Side-chain swaps in a nanobody against a YceD family protein

The starting design is a nanobody of 126 residues, modelled with its CDR2 and CDR3 loops and part of its framework against a YceD family protein from Thiobacillus. All structures and effects on binding here are a prediction model's estimates, presumably reasonable but not measured. Residues are numbered sequentially along each chain, not by an antibody scheme.

The target sequence, possibly one domain of the protein: MSAFPRLAREFTQGALFCRVAGQTDQRGGLSLLLAIHGEVELTCQRCLGGMRHTVQIERTLHLARNETELERLDALPDGDAILAGEKLNLVDLVEDEVLLSLPLAAMHAEGECPA

The starting design: QVQLVESGGGSVQAGGSLRLSCAASGNTLIDYLLGWFRQAPGKEREGVAALLGRSGRTYYADSVKGRFTVSLDNAKNTVYLQMNSLKPEDTALYYCAAKYVGKELPPDEEPGKWYWGQGTQVTVSA

Folding the sequences together gives this model.
Amino acid sequence: MSAFPRLAREFTQGALFCRVAGQTDQRGGLSLLLAIHGEVELTCQRCLGGMRHTVQIERTLHLARNETELERLDALPDGDAILAGEKLNLVDLVEDEVLLSLPLAAMHAEGECPA
Amino acid sequence: QVQLVESGGGSVQAGGSLRLSCAASGNTLIDYLLGWFRQAPGKEREGVAALLGRSGRTYYADSVKGRFTVSLDNAKNTVYLQMNSLKPEDTALYYCAAKYVGKELPPDEEPGKWYWGQGTQVTVSA
């Protein structure tokens, strides 16, 4: 049984390991350091067979307390922010990051489809 | 099942702008990963932009980052792609697509399945 049920629907096989750590800056700003790694199998959109994909995500997500702060944080050059109310679901967060990182048009390289 | 219809394509000179629309029916888009794809003649279909309906988080291919913006209007159940500073290399058939990514898979959904629109042509002349 996968700890990541939404991701389990995306991969034919494989595993992911994740680490989430909180941190603060000198001004008390909060962020999460996400590290997500693993080898998974996707479905090739050309041949519909399995294809290997390496997940390698290291990202800092800034925690915004309200919509105004979210817009400000998202506007920064390294501005990757999420709205963090009273509850933050870490499983959902990890799943969202992986879903966005997957190749939108997953395919084997030219000529590498086995069938 | 969700059904998607694109509109807003057309011809424009380089440097111009277009806004594509993708109207969805059959389901709301809150639990979907929404994507814009394009296919130029002789090339493979490529992903251009994506948006998660629930979180609003977005992704852009490097070739369009800073020029294209994807957005969702939940009230109209419509996804938009605002395309600015268009270049001739942006010429392609553009597709809207959706994939269910909610926590509980409805009985009429298939895991990992993309639903596609019919496409709308964008032509950018020099």

The binder's CDR3 lies along the target helix bearing R6, R9 and E10. In CDR2, L52 rests on D96 and L100 of another target helix, while R57 forms salt bridges with target D80 and E97. Binder F37, A50 and Y59 gather around L104 in a target loop, and framework E44 pairs with target R46. Each round alters the working design, the best one so far.

Round 1 makes the swap L52→R in CDR2, where the leucine lies against target D96 and L100. The variant is predicted to be a worse binder than the working design, so L52 stays. The arginine forms a salt bridge with D96, but gives up L100 and comes near the positive target R6. Lost packing and repulsion probably outweigh the new charge pair.

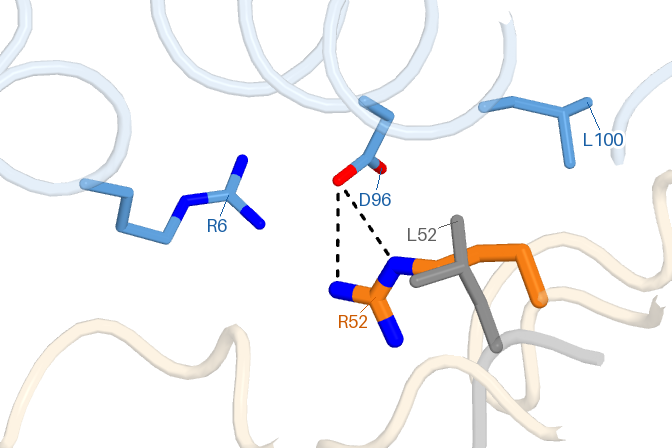
L52→R beside target R6, D96 and L100, with the old side chain gray, the new one orange and target residues blue. Each close-up shows one of several predicted models, with close polar atoms joined by dashes; the text counts only contacts that most of the models share.

Round 2 tries S55→K, at a CDR2 serine that only grazes target D96. The modelled interaction is weakened, and the swap is dropped. The lysine packs against D96 and forms a salt bridge with it, so the contacts do not explain the loss. One possibility is that the pair fails to repay the cost of shedding water and fixing a flexible side chain.

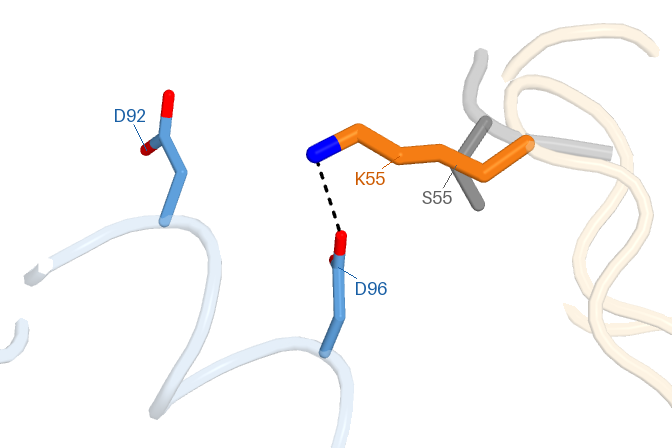
S55→K with target D92 and D96.

Round 3 makes K103→L in CDR3. The lysine has a salt bridge to target D92 and a backbone hydrogen bond to target R9. The swap leaves the predicted hold about as it was, and K103 stays. Leucine keeps the backbone bond and meets target P5 and R6, while binder W114 gains a hydrogen bond to the backbone of target L104. Either these gains offset the salt bridge, or it contributes little.

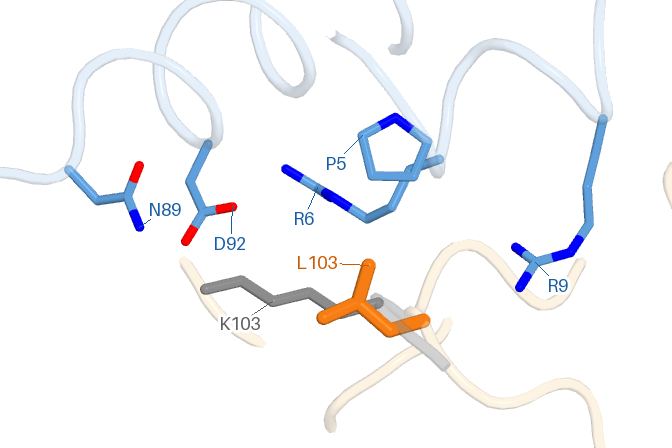
K103→L with target P5, R6, R9, N89 and D92.

Round 4 tries Y59→W in CDR2, where the tyrosine sits against target L104. The variant is predicted to bind better and becomes the working design. Tryptophan has the same partner, and its broader ring plausibly covers that leucine more fully.

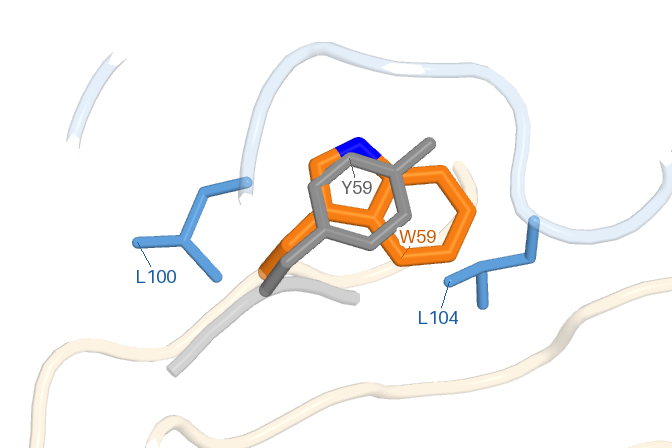
Y59→W with target L100 and L104.

Round 5 makes K103→G, removing the side chain that reaches target D92. The computed interaction is preserved, and the working design is unchanged. Glycine still bonds to target R9 through its backbone. With no side chain to compensate, the result suggests that the salt bridge is dispensable.

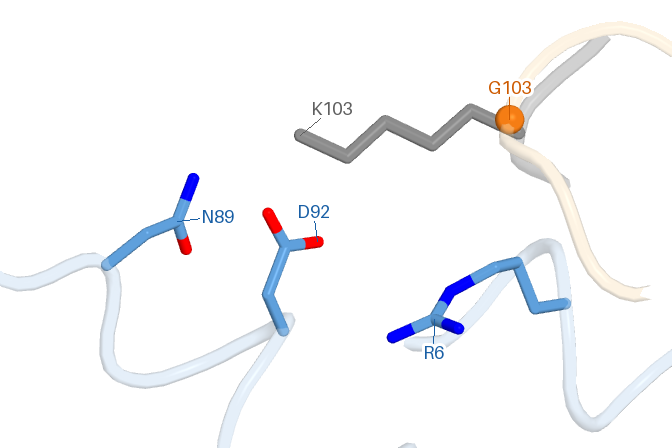
K103→G with target R6, N89 and D92.

Round 6 tries K103→P at the same lysine, with its links to target D92 and R9. The expected hold is much as before, and lysine is retained. Proline, which has no backbone amide hydrogen, loses both links and only brushes target R6 and R9. Even the backbone bond here appears to be optional.

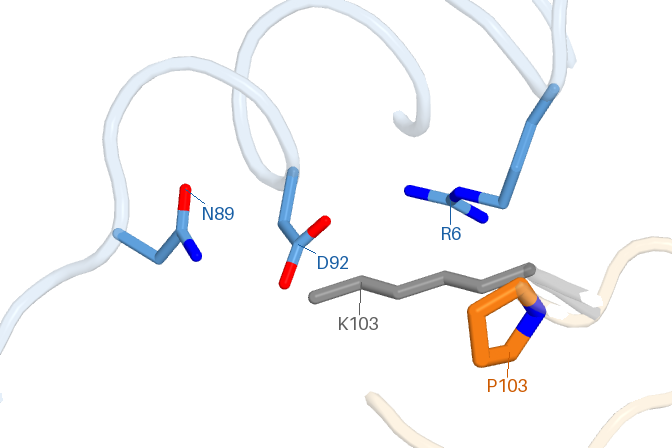
K103→P with target R6, N89 and D92.

Round 7 combines R57→Y in CDR2 with Y100→S in CDR3. The arginine pairs with target D80 and E97 and touches target L100, despite the like charge of target R59 nearby; binder Y100 skims target R9. The variant is predicted to be a worse binder, and neither swap is kept. Y57 lies on target I82, L93 and D96 without the salt bridges, S100 hardly reaches R9, and binder K103 loses its backbone bond. Losing the charge pairs is a likely cause, though the two swaps cannot be separated.

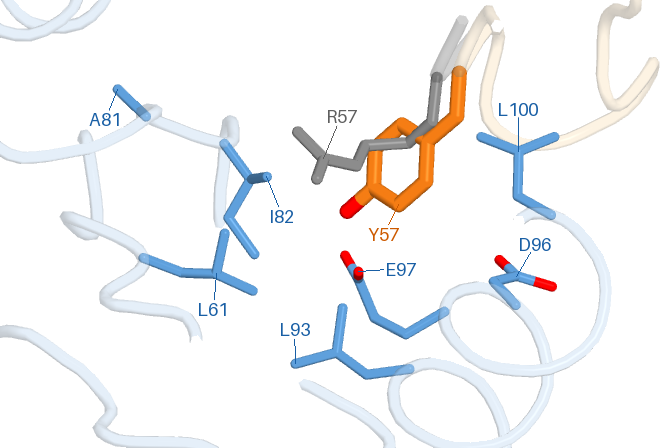
R57→Y with target residues including I82, L93, D96, E97 and L100.

Round 8 makes L52→I, at the leucine resting on target D96 and L100. The modelled interaction is about the same, so the swap is not adopted. Isoleucine keeps both partners, while binder S55 gains a hydrogen bond to D96 and binder W114 meets target A105. Set beside the arginine result, this suggests that hydrophobic character matters more here than exact branching.

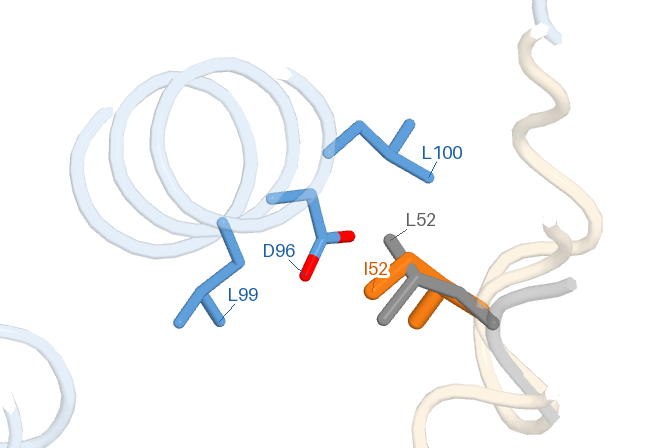
L52→I with target D96, L99 and L100.

Round 9 tries K99→H in CDR3, where the lysine lies against target E10 and forms a salt bridge with it. The predicted hold is tighter, and H99 joins the working design. Histidine stays against E10 and hydrogen bonds to it. Binder W114 gains contact with target Q45 and A105, and binder W116 with A105, while binder V101 loses its backbone bond to target R6 and binder P111 leaves target R9. The compact ring may let CDR3 settle differently, so the benefit need not be local.

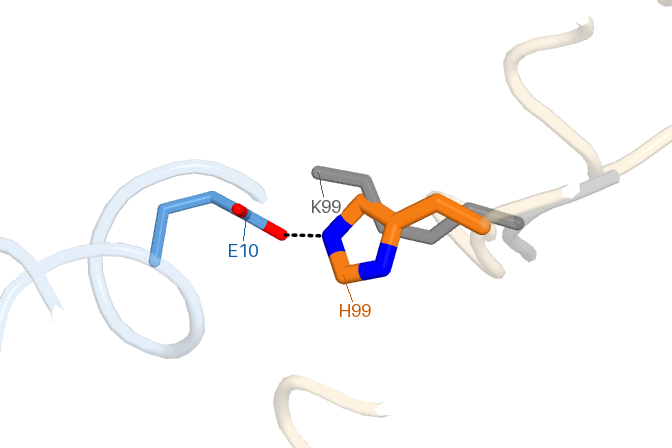
K99→H with target E10.

Round 10 makes G112→P, at a CDR3 glycine whose backbone hydrogen bonds to target Q45. The variant is predicted to bind about as well as the working design, which keeps G112. Proline loses the bond and only lightly touches target R9 and Q45. The bond may be worth little, or a stiffer loop may make up for it.

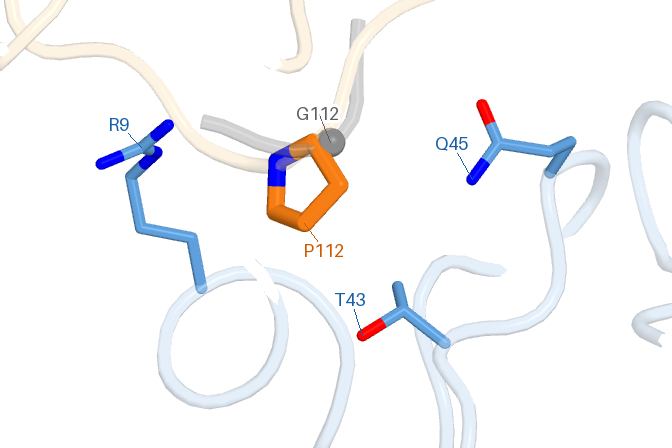
G112→P with target R9, T43 and Q45.

Round 11 tries L33→E in CDR1, where the leucine sits at the fringe of target L99, L100 and L104. The computed interaction is weakened, and L33 stays. Glutamate makes only glancing contact with L99 and L104. A charge with no partner beside this hydrophobic patch is probably costly, however little the original residue touches.

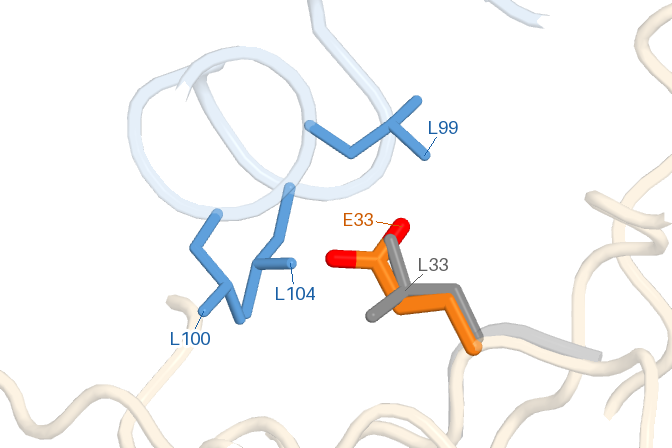
L33→E with target L99, L100 and L104.

Round 12 pairs S55→K with L105→G in CDR3. In the working design S55 now hydrogen bonds to target D96, and L105 leans on target R9. The swaps leave the predicted hold looser, and both are discarded. K55 scarcely reaches target D92 and D96, and glycine gives up most of the contact with R9. Since S55→K is unfavorable alone in round 2, it may account for the loss without any help from L105→G.

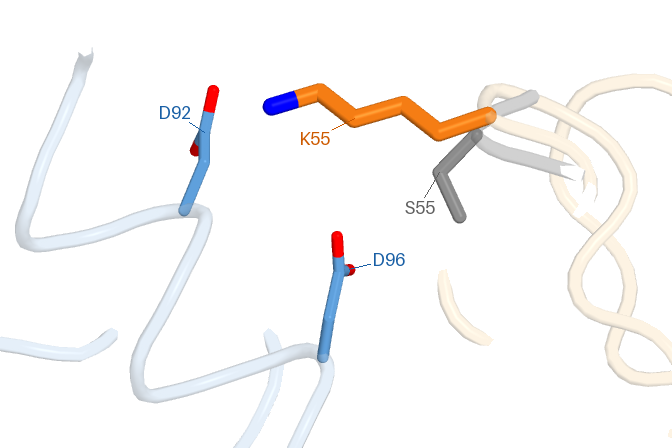
S55→K with target D92 and D96.

Round 13 makes L105→W and G112→K, at the CDR3 residues that respectively lean on target R9 and bond to target Q45. The modelled interaction is preserved, and neither swap is carried forward. W105 still lies on R9. K112 keeps the Q45 bond, touches target T43 and hydrogen bonds to the backbone of R9, but binder Y100 loses the packing it has by now acquired against R9. The gains and the loss may simply cancel.

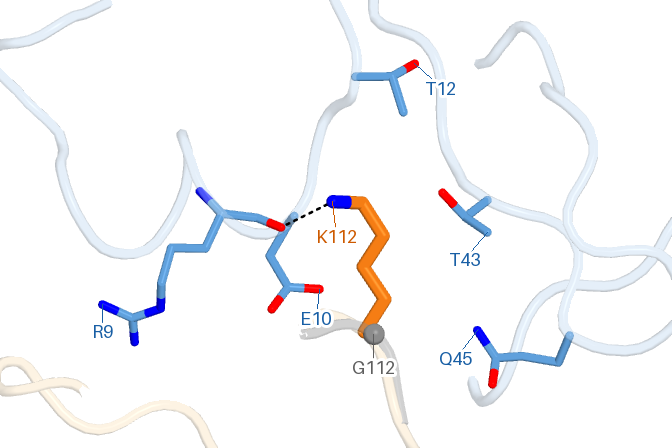
G112→K with target R9, E10, T12, T43 and Q45.

Round 14 combines L52→I with V101→W in CDR3. The leucine touches target D96 and L100, and the valine only target L99. The variant is predicted to be a better binder, and both swaps enter the working design. W101 spans two target helices, lying against R6, L7 and E10 on one and E95 and L99 on the other. It also hydrogen bonds to D96 and restores the backbone bond to R6. Binder I52 and L33 both gain contact with L99, while binder K103 and W114 lose packing against target R6 and L104 respectively. The large indole, offering both surface and a hydrogen bond donor, is the likelier source of the gain, since L52→I alone is neutral in round 8, although on an earlier design.

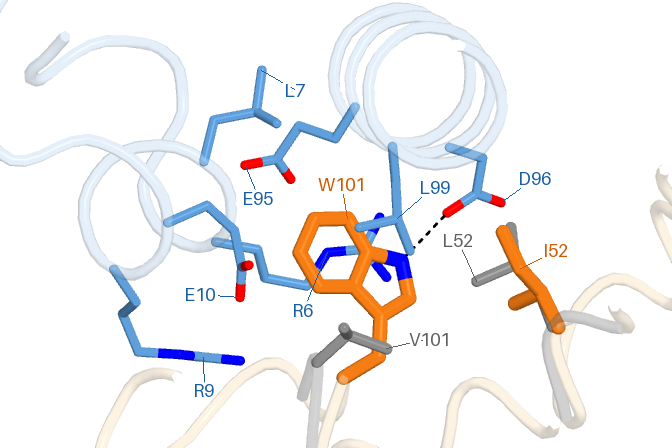
V101→W and L52→I with target R6, L7, R9, E10, E95, D96 and L99.

Round 15 tries R57→K with G102→L in CDR3. Besides its salt bridges, R57 now hydrogen bonds to the backbone of target A81 and rests on target I82; G102 has a backbone bond to target R9. The computed interaction is weakened, and both swaps are dropped. K57 still pairs with target D80 and E97 but trades A81 and I82 for target L100. L102 keeps its backbone bond. Elsewhere, binder K103 gains target P5 and R6, while binder Y100 and G112 lose their contacts with R9 and target Q45. Charge alone may not replace arginine's flat, many-donor tip, though losing a flexible glycine could equally be responsible.

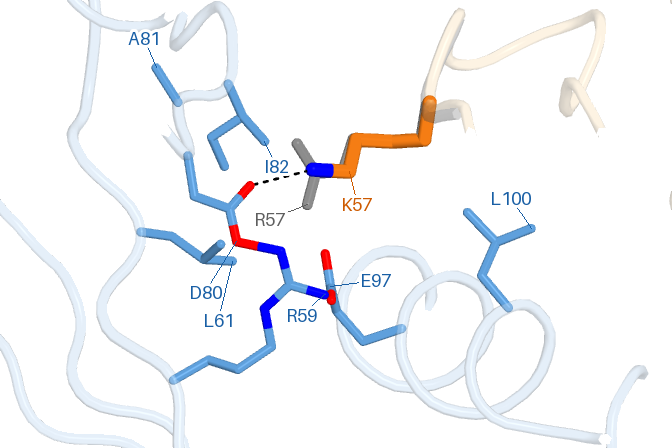
R57→K with target residues including D80, A81, I82, E97 and L100.

Round 16 makes G56→D and W101→V. G56 in CDR2 has no lasting contact with the target, whereas W101 bridges the two helices. The expected hold is looser, and the working design stands. D56 also finds no steady partner, and valine retains only target L99 and the backbone bond to target R6. Binder W59 and W114 gain contact with target L100 and L104 respectively. The result fits an important role for W101, although D56 could affect the shape of its loop.

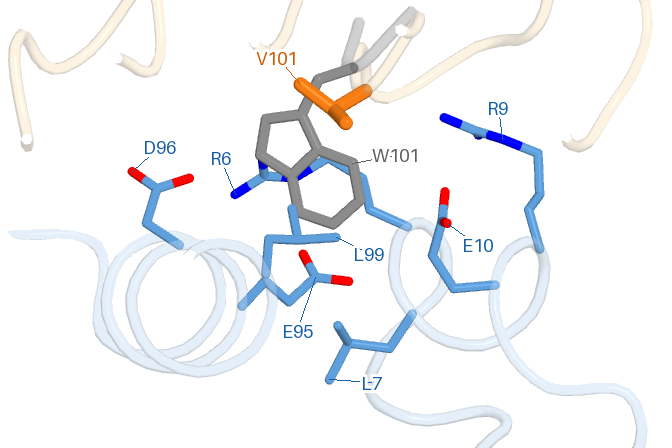
W101→V with target R6, L7, R9, E10, E95, D96 and L99.

Round 17 tries T58→V, at a CDR2 threonine in marginal contact with target L100. The variant is predicted to be about as good a binder, and T58 stays. Valine is just as peripheral, which probably explains the tolerance. The salt bridge from binder E44 to target R46 disappears without evident cost.

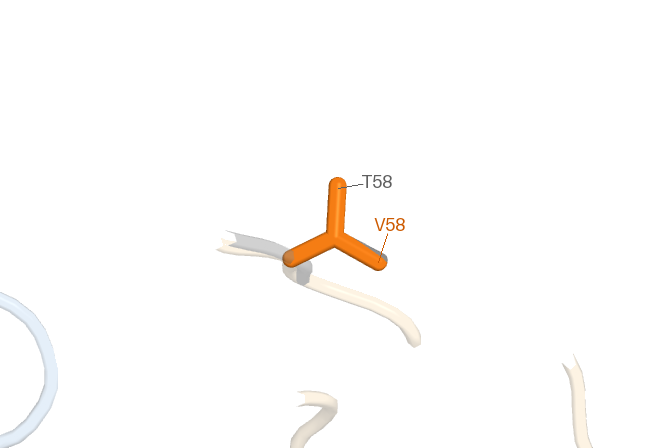
T58→V, with no target residue close enough to be drawn.

The best design overall carries L52→I, Y59→W, K99→H and V101→W. It is predicted to bind far better than the starting design, and its interface is modelled with confidence.

The final design: QVQLVESGGGSVQAGGSLRLSCAASGNTLIDYLLGWFRQAPGKEREGVAALIGRSGRTWYADSVKGRFTVSLDNAKNTVYLQMNSLKPEDTALYYCAAHYWGKELPPDEEPGKWYWGQGTQVTVSA

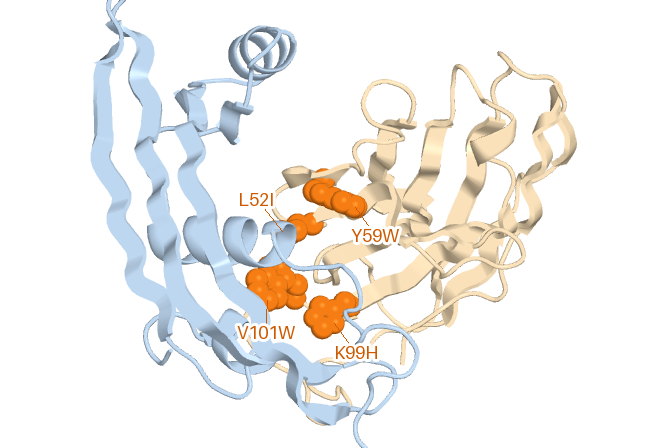
The final complex, with the target pale blue, the binder pale orange and the side chains that differ from the start as orange spheres.

Against this target, the predictions favor broad hydrophobic coverage supported by a few well-placed polar groups. On the binder, that means tryptophan at 59 over target L104, histidine at 99 against target E10 and, on the evidence of paired swaps, tryptophan at 101 between the two helices. Leucine or isoleucine at 52 and leucine at 33 suit the patch around target L99 and L100. Arginine appears preferable at 57, facing target D80 and E97, though it is never swapped alone. Binder positions 58, 103 and 112 tolerate the changes tried without benefiting from them. The predictions argue against a charge beside the hydrophobic patch, at 33 or 52, and against lysine in place of the small serine at 55: a new salt bridge to target D96 does not by itself improve modelled binding.